# Fitting a minibinder to a DUF5619 domain

How can a small protein cover a surface that mixes greasy side chains with charged ones? Burying hydrocarbon releases water favorably, but a buried polar group needs a new partner. That is the problem posed by our target, a DUF5619 domain-containing protein from Thermodesulfobacteriota.

Target: MIDSRPVKRDMLPGPVDIAIDGSALTFDRAKRMADGKARELAASPMLLAWFDKKEWKHSPAIVCGCGNDVPSWVTYAQSRGARISVLVNDGEYVFLYKEG

Starting 80-residue binder: SKARLERLIKNAKDKKSKKEALKAINSYLAEAAPKRARSSKLSKSEAEDIVYLIKVALMLGGDKDNAQTYLDMFFGYPAQ

This is the structural model for those sequences.
């Protein structure tokens, strides 16, 4: 299931931005760099959700029947205690973590 | 590797070895879950392996909340 609602920075808990050279940008590189950033901010971060804008895919693969503009994968991560959101290249990838 | 995980699990008898096995399982799941979530195809064998590892992690004293997060990432959000 794919949620079509766009994410905005002001929806995200504890947002931080990182940049990767666009020609080298892949999901694996974005995740590796985002994990590194999360480890700077928390001792034992755990990934709760992610979003890939180019492929328009997210995890968890859910759509909540919420009556608001917030995507289901953001709401899910918040309900599980998300405190850190890493935006890669202005949200080409977004990774949400709890602190541990 | 999967063989290393199986050896660690088999040998997890005391508190120290149980912690070591749990750490290895969590490391494996943390690396595998995002990659598998990008794929729409998870074989029956792979799914059974993931469920087995999550169950063993719980038996070794792993966090129930973390186990649920892995289930959500591999298999989708269950009904509340």

Every structure and binding effect described here is computed, not measured. Each round alters the working design, the best so far. Swaps are always in the binder, and the residues they contact are the target's.

## Round 1

The starting binder has no reliable placement on the target. What does Glu48Arg + Met73Gln, in helices 3 and 4, do?

Prediction: The modelled interface improves, and this becomes the working design. Gln73 hydrogen-bonds to the backbone of Leu47, while Arg48 finds no lasting partner. An amide can satisfy strand backbone as methionine cannot, though either swap may be responsible.

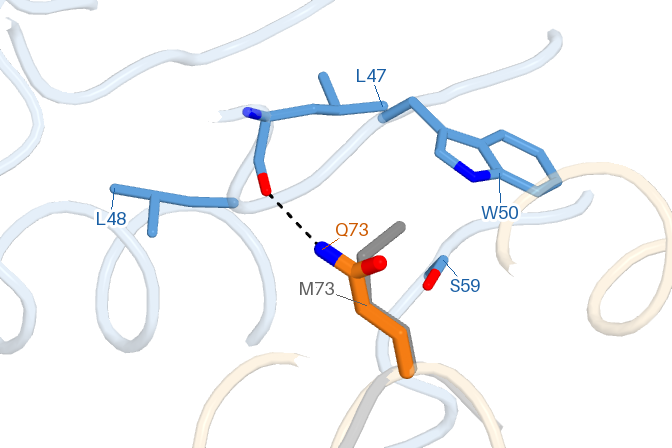
Met73Gln near the target's Leu47, Leu48 and Ser59, with the old side chain gray, the new one orange and target residues blue. Only one of the repeated predictions is pictured each time, with dashes for its possible hydrogen bonds; the discussion ignores those that don't recur across predictions.

## Round 2

Arg38, in helix 2, lies against Phe27 and Trp50, pairs with Asp52 and hydrogen-bonds through its backbone to Lys57. Gln68, in helix 4, grazes Arg80. What follows from Arg38Gln + Gln68His?

Prediction: Predicted binding is reduced, and the placement becomes uncertain. Glutamine lacks arginine's charge and reach, a plausible but unisolated cause.

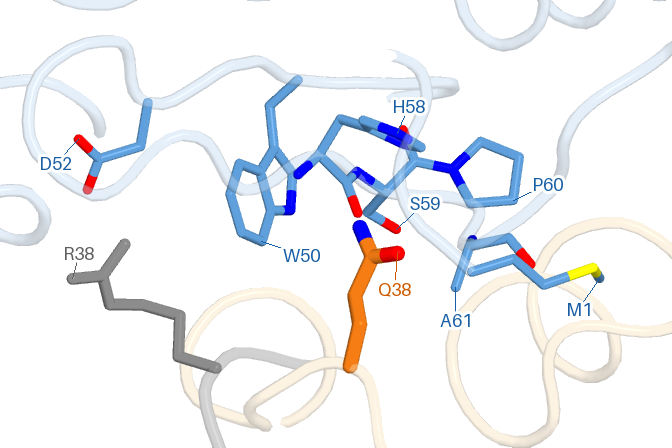
Arg38Gln, overlaid on the earlier pose, near the target's Trp50 and Asp52.

## Round 3

Asp72 rests on Tyr76, hydrogen-bonds to it and forms a salt bridge with Arg80; Gln73 binds the Leu47 backbone. Can Asp72Asn + Gln73Asp shift the charge along helix 4?

Prediction: The modelled interaction gets much weaker, with no dependable pose. Aspartate's side chain cannot donate a hydrogen bond, and asparagine cannot form a salt bridge; either could matter.

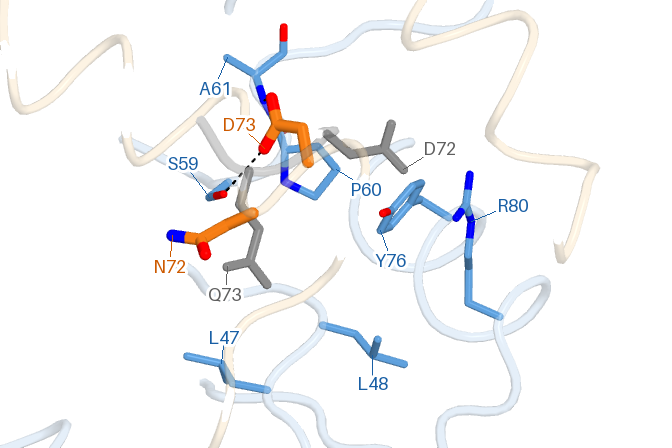
Asp72Asn + Gln73Asp near the target's Leu47, Tyr76 and Arg80.

## Round 4

Asp63, in a loop, only brushes Lys98. Does the extra methylene of Asp63Glu matter?

Prediction: The swap is computed to be strongly unfavorable, leaving the docking unresolved. So faint a contact cannot explain this; perhaps aspartate supports the binder's own loop.

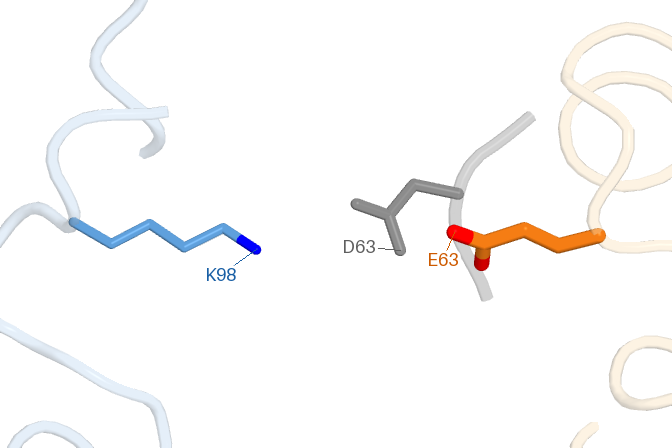
Asp63Glu, overlaid on the earlier pose, near the target's Lys98.

## Round 5

Thr69 and Tyr70, in helix 4, both lean on Met46. How does Thr69Ile + Tyr70His fare?

Prediction: The modelled interaction gets stronger, and both swaps are kept. Ile69 reaches Met46, Leu48, Arg80 and Lys98, and His70 stays on Met46, though the binder's Ala37 leaves Trp50. Replacing a hydroxyl with hydrocarbon probably suits this greasy patch, but histidine may contribute too.

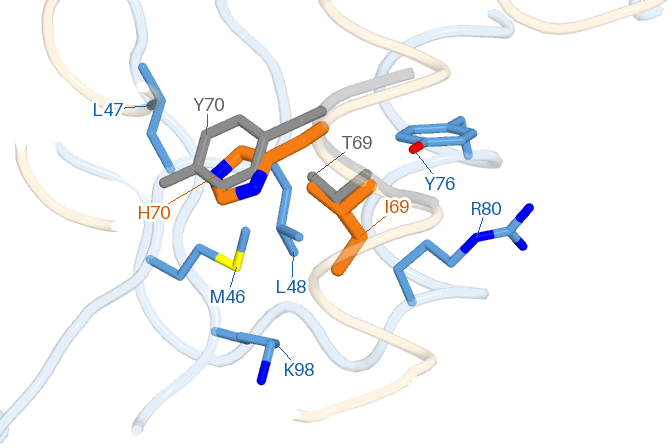
Thr69Ile + Tyr70His near the target's Met46, Leu48, Arg80 and Lys98.

## Round 6

Ile69 now covers that patch, while Arg38 holds Phe27, Trp50 and Asp52. What about Arg38Gln + Ile69Gly?

Prediction: The modelled interface deteriorates sharply, and no clear pose emerges. Glycine offers no side chain and tends to loosen helices, so both contact regions probably suffer.

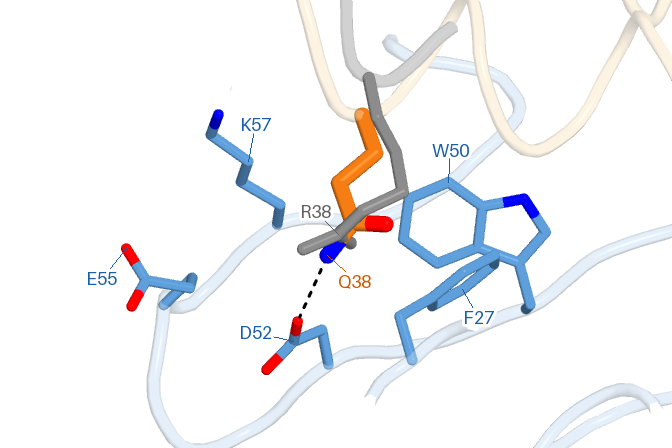
Arg38Gln near the target's Phe27, Trp50 and Asp52.

## Round 7

With those same contacts in place, what do the reversed charge and added bulk of Arg38Glu + Ile69Trp bring?

Prediction: Predicted binding is greatly reduced, and the binder cannot be placed reliably. Glutamate may repel Asp52, and tryptophan may crowd the space beside Leu48.

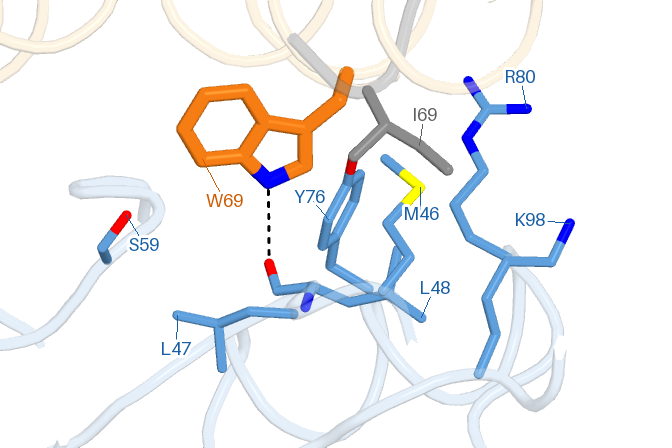
Ile69Trp near the target's Met46, Leu48 and Tyr76.

## Round 8

Tyr77, in the loop after helix 4, touches Tyr76 and makes a backbone-to-backbone hydrogen bond with Ala61. What happens when Tyr77Phe removes its hydroxyl?

Prediction: Predicted binding is essentially unchanged, so tyrosine stays. Phe77 sits against Ile62 and Tyr76 without the Ala61 bond, suggesting that the hydroxyl is dispensable.

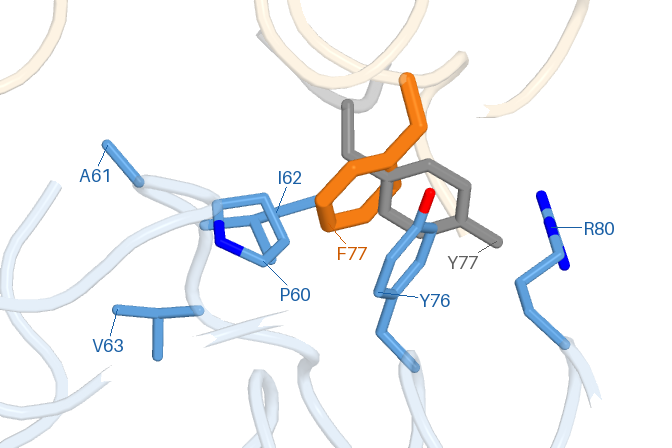
Tyr77Phe near the target's Ala61, Ile62 and Tyr76.

## Round 9

Ala30, in helix 2, skims Lys31, and Ile69 still covers Met46 and Leu48. Where does Ala30Val + Ile69Ser lead?

Prediction: The pair is computed to be very unfavorable, with no settled arrangement. Small, polar serine probably covers the patch poorly, and valine may also strain its helix.

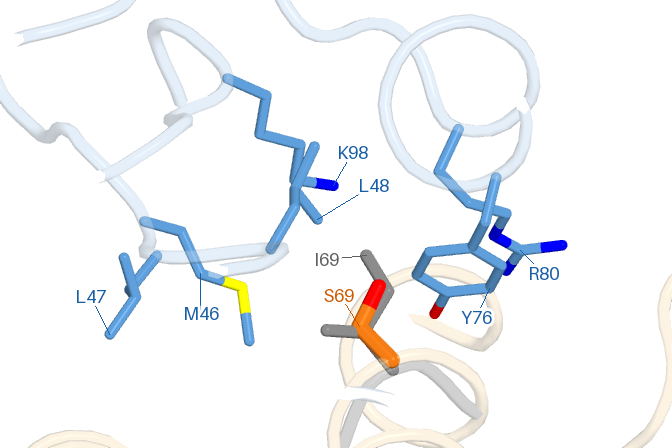
Ile69Ser near the target's Met46 and Leu48.

## Round 10

Pro78, in the terminal loop, has no persistent target contact. What can Pro78Gly change?

Prediction: The modelled interface improves, and glycine is carried forward. It has no regular partner either, and the binder's Asp72 loses its salt bridge to Arg80. The contacts do not explain the gain; a freer backbone might let the loop settle.

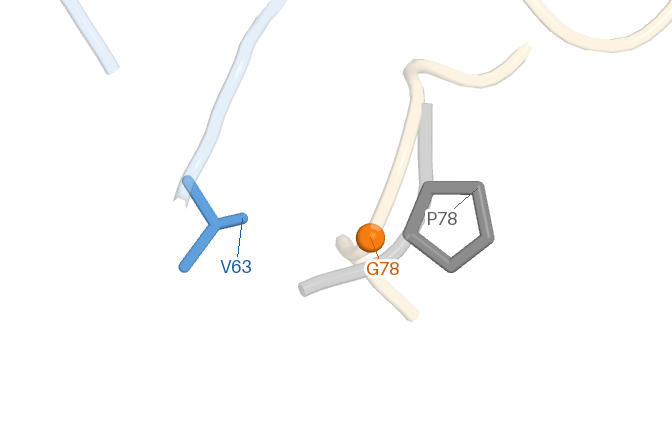
Pro78Gly near the target's Val63.

## Round 11

Arg38 engages Phe27, Trp50, Asp52 and Lys57, and His70 touches Met46. How does the more hydrophobic Arg38Ile + His70Val compare?

Prediction: The modelled interaction gets weaker. Ile38 keeps the aromatic contacts and the backbone bond to Lys57 but has no salt bridge, and Val70 hardly reaches Met46. Lost charge, lost reach or both could account for it.

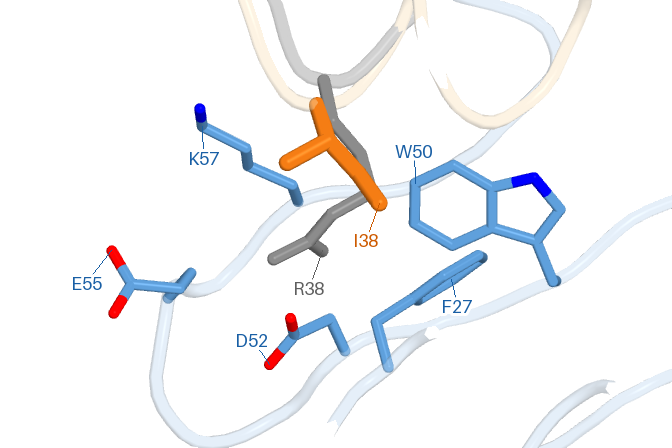
Arg38Ile near the target's Phe27, Trp50 and Asp52.

## Round 12

Pro34, in helix 2, nestles against Phe27 and Lys31. What is the effect of Pro34Val?

Prediction: Predicted binding is reduced, although valine keeps both partners. Elsewhere in the binder, Arg38 trades Asp52 for Asp28, Ala37 bonds to Lys57, Ile69 gains Arg80, and Tyr77 loses its Ala61 bond. Proline may help set the shape of helix 2.

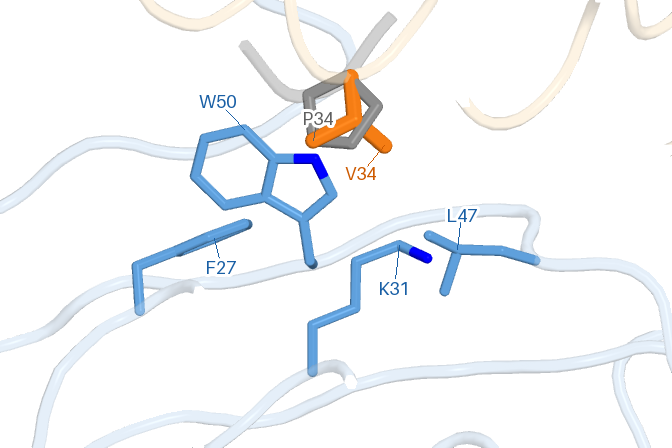
Pro34Val near the target's Phe27 and Lys31.

## Round 13

Neither Ser40, in a loop, nor Phe74, in helix 4, contacts the target consistently. Does Ser40Gly + Phe74Ile register?

Prediction: The modelled interaction gets stronger, giving a new working design. Neither new residue engages the target, so the effect is presumably indirect. The binder's Gln73 now bonds to the Leu48 backbone, Arg38 switches from Asp52 to Asp28, Pro34 leaves Phe27 and Lys31, and Glu31 approaches the like-charged Asp35.

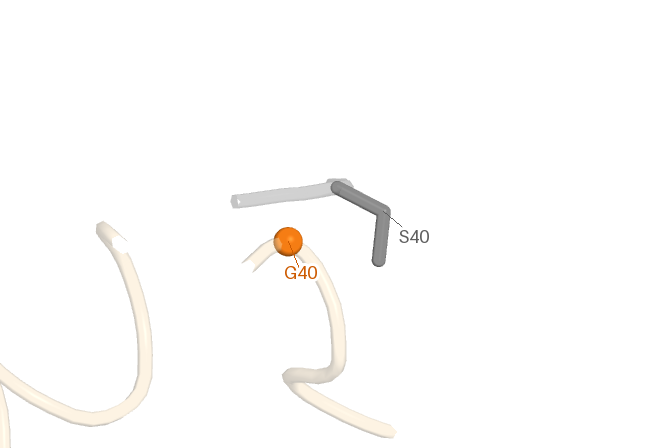
Ser40Gly, with no target residue close enough to draw.

## Round 14

Ile69 rests on Met46 and Leu48; Gln73 hydrogen-bonds to Ser59 and the Leu48 backbone. Can Ile69Val + Gln73His do the same jobs?

Prediction: The modelled interface deteriorates. Both keep those contacts, and His73 also presses on Ser59. The binder's His70 leaves Met46, while Pro34 meets Lys31 and Leu47 and Arg38 returns to Asp52. Valine may bury less surface, but the contacts give no clear cause.

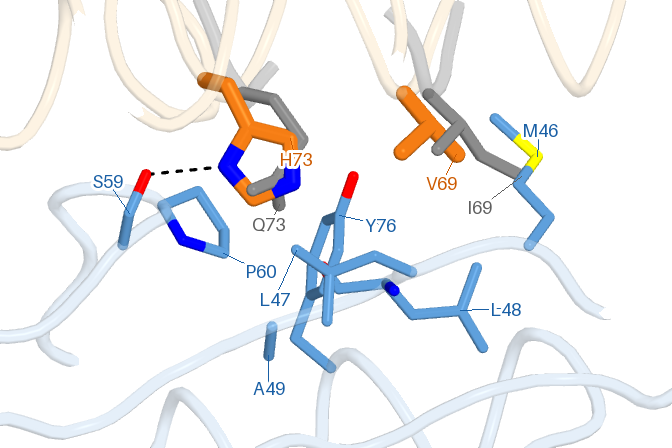
Ile69Val + Gln73His near the target's Met46, Leu48 and Ser59.

## Round 15

Arg38 spans Phe27, Trp50 and Asp28; Tyr77 meets Ala61, Ile62 and Tyr76. What comes of Arg38Ala + Tyr77Phe?

Prediction: Predicted binding is sharply reduced. Ala38 holds nothing steadily, while Phe77 keeps Ile62 and Tyr76 but loses the Ala61 bond. Since Tyr77Phe alone was neutral in an earlier design, losing arginine is the likelier cause.

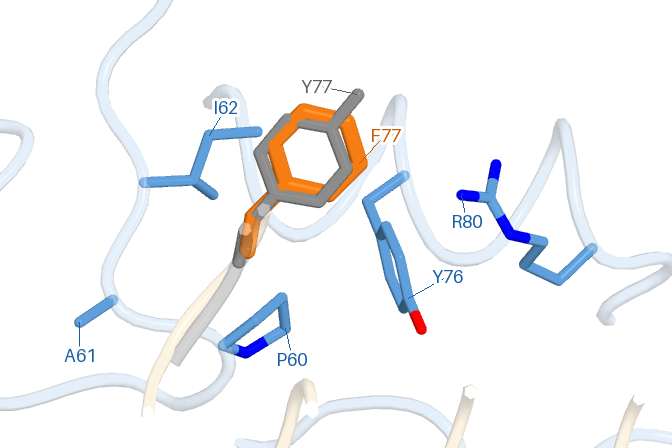
Tyr77Phe near the target's Ala61, Ile62 and Tyr76.

## Round 16

Lys35, in helix 2, lightly touches Asp28, the salt-bridge partner of Arg38. How does the target receive Lys35Asn + Arg38Trp?

Prediction: The pair is computed to be unfavorable. Trp38 spreads over Phe27, Trp50, Asp52, Glu55 and Lys57, hydrogen-bonding to Asp52 and Lys57, while Asn35 grazes Phe27 and Asp28. However, the binder's Gln73 loses its Leu48 bond, and Glu31 leaves the target's Lys31 and nears Asp28. Wider contact may not repay removing positive charge beside an acid.

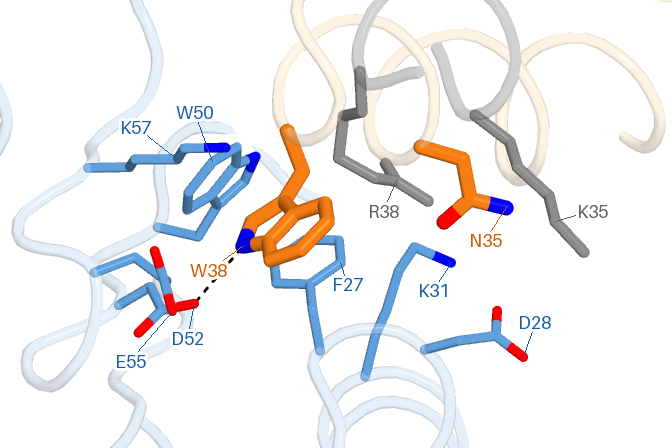
Lys35Asn + Arg38Trp near the target's Phe27, Asp28, Trp50 and Asp52.

## Round 17

Ile69 covers Met46 and Leu48, and Gln73 bonds to Leu48 and Ser59. What does Ile69Leu + Gln73Met do?

Prediction: The modelled interaction gets far weaker, and the pose is no longer trustworthy. Methionine cannot reproduce the amide's hydrogen bonds, and leucine's different branching may also fit poorly.

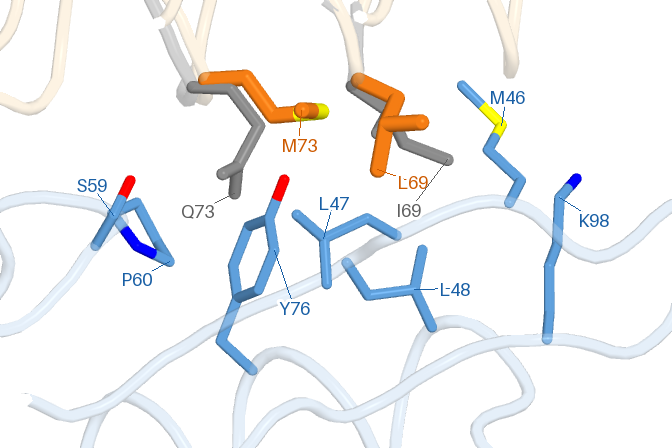
Ile69Leu + Gln73Met, overlaid on the earlier pose, near the target's Met46, Leu48 and Ser59.

## Round 18

Arg38 pairs with Asp28 beside Phe27 and Trp50, and His70 lies on Met46. What should we expect from Arg38Glu + His70Gln?

Prediction: The modelled interface deteriorates badly, with no convincing placement. Glutamate would face an acid, and glutamine gives up the ring against Met46; their effects cannot be separated.

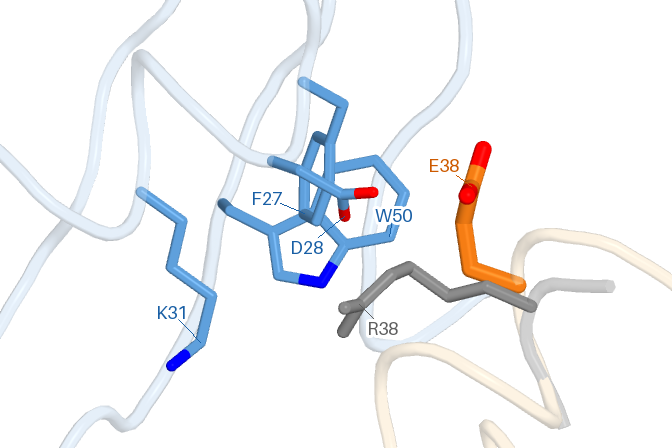
Arg38Glu near the target's Phe27, Asp28 and Trp50.

## Round 19

Arg38 retains those partners, and Asp72 rests on and hydrogen-bonds to Tyr76. How does Arg38Lys + Asp72Ala turn out?

Prediction: The pair is computed to be highly unfavorable, and the docking becomes uncertain. Lysine keeps the charge but lacks arginine's flat guanidinium group, while alanine cannot make the Tyr76 bond. Either loss might suffice.

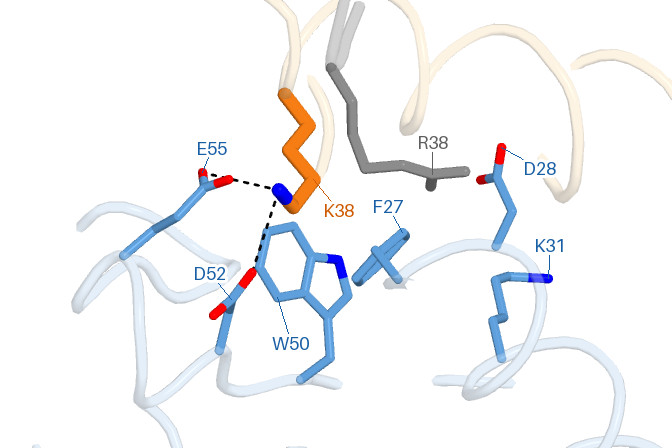
Arg38Lys near the target's Phe27, Asp28 and Trp50.

## What this target asks of a binder

The best design comes from round 13 and carries Ser40Gly + Glu48Arg + Thr69Ile + Tyr70His + Met73Gln + Phe74Ile + Pro78Gly. Its predicted binding is greatly improved over the start, and its modelled interface is confident.

Best design: SKARLERLIKNAKDKKSKKEALKAINSYLAEAAPKRARSGKLSKSEARDIVYLIKVALMLGGDKDNAQIHLDQIFGYGAQ

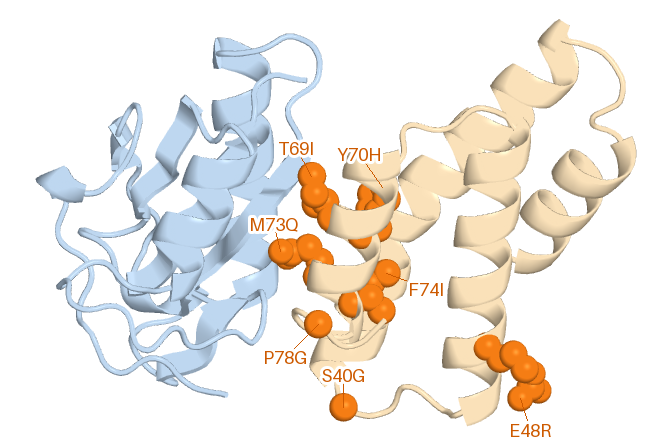
The final complex, with the target pale blue, the binder pale orange and side chains that differ from the start as orange spheres.

The predictions favor a helix 4 that combines packing with hydrogen bonds: isoleucine at 69 over Met46 and Leu48, histidine at 70 on Met46, aspartate at 72 for Tyr76, and glutamine at 73 for Ser59 and the Leu48 backbone. The binder's Asn66 adds contacts with Met46 and Lys98, and an aromatic ring at 77 covers Ile62 and Tyr76.

On helix 2, they favor arginine at 38, which can both lie against Phe27 and Trp50 and pair with an aspartate. The binder's Glu31 pairs with the target's Lys31, though it sits close to Asp35. Shape seems to matter too, with Pro34, Asp63 and Gly78 each preferred to the alternative tried.

The predictions argue against replacing Arg38, especially with an acid, against shrinking, enlarging or rebranching Ile69, and against removing the hydrogen-bonding groups at 72 and 73. These warnings rest on paired swaps, so the cost of each one alone remains an inference.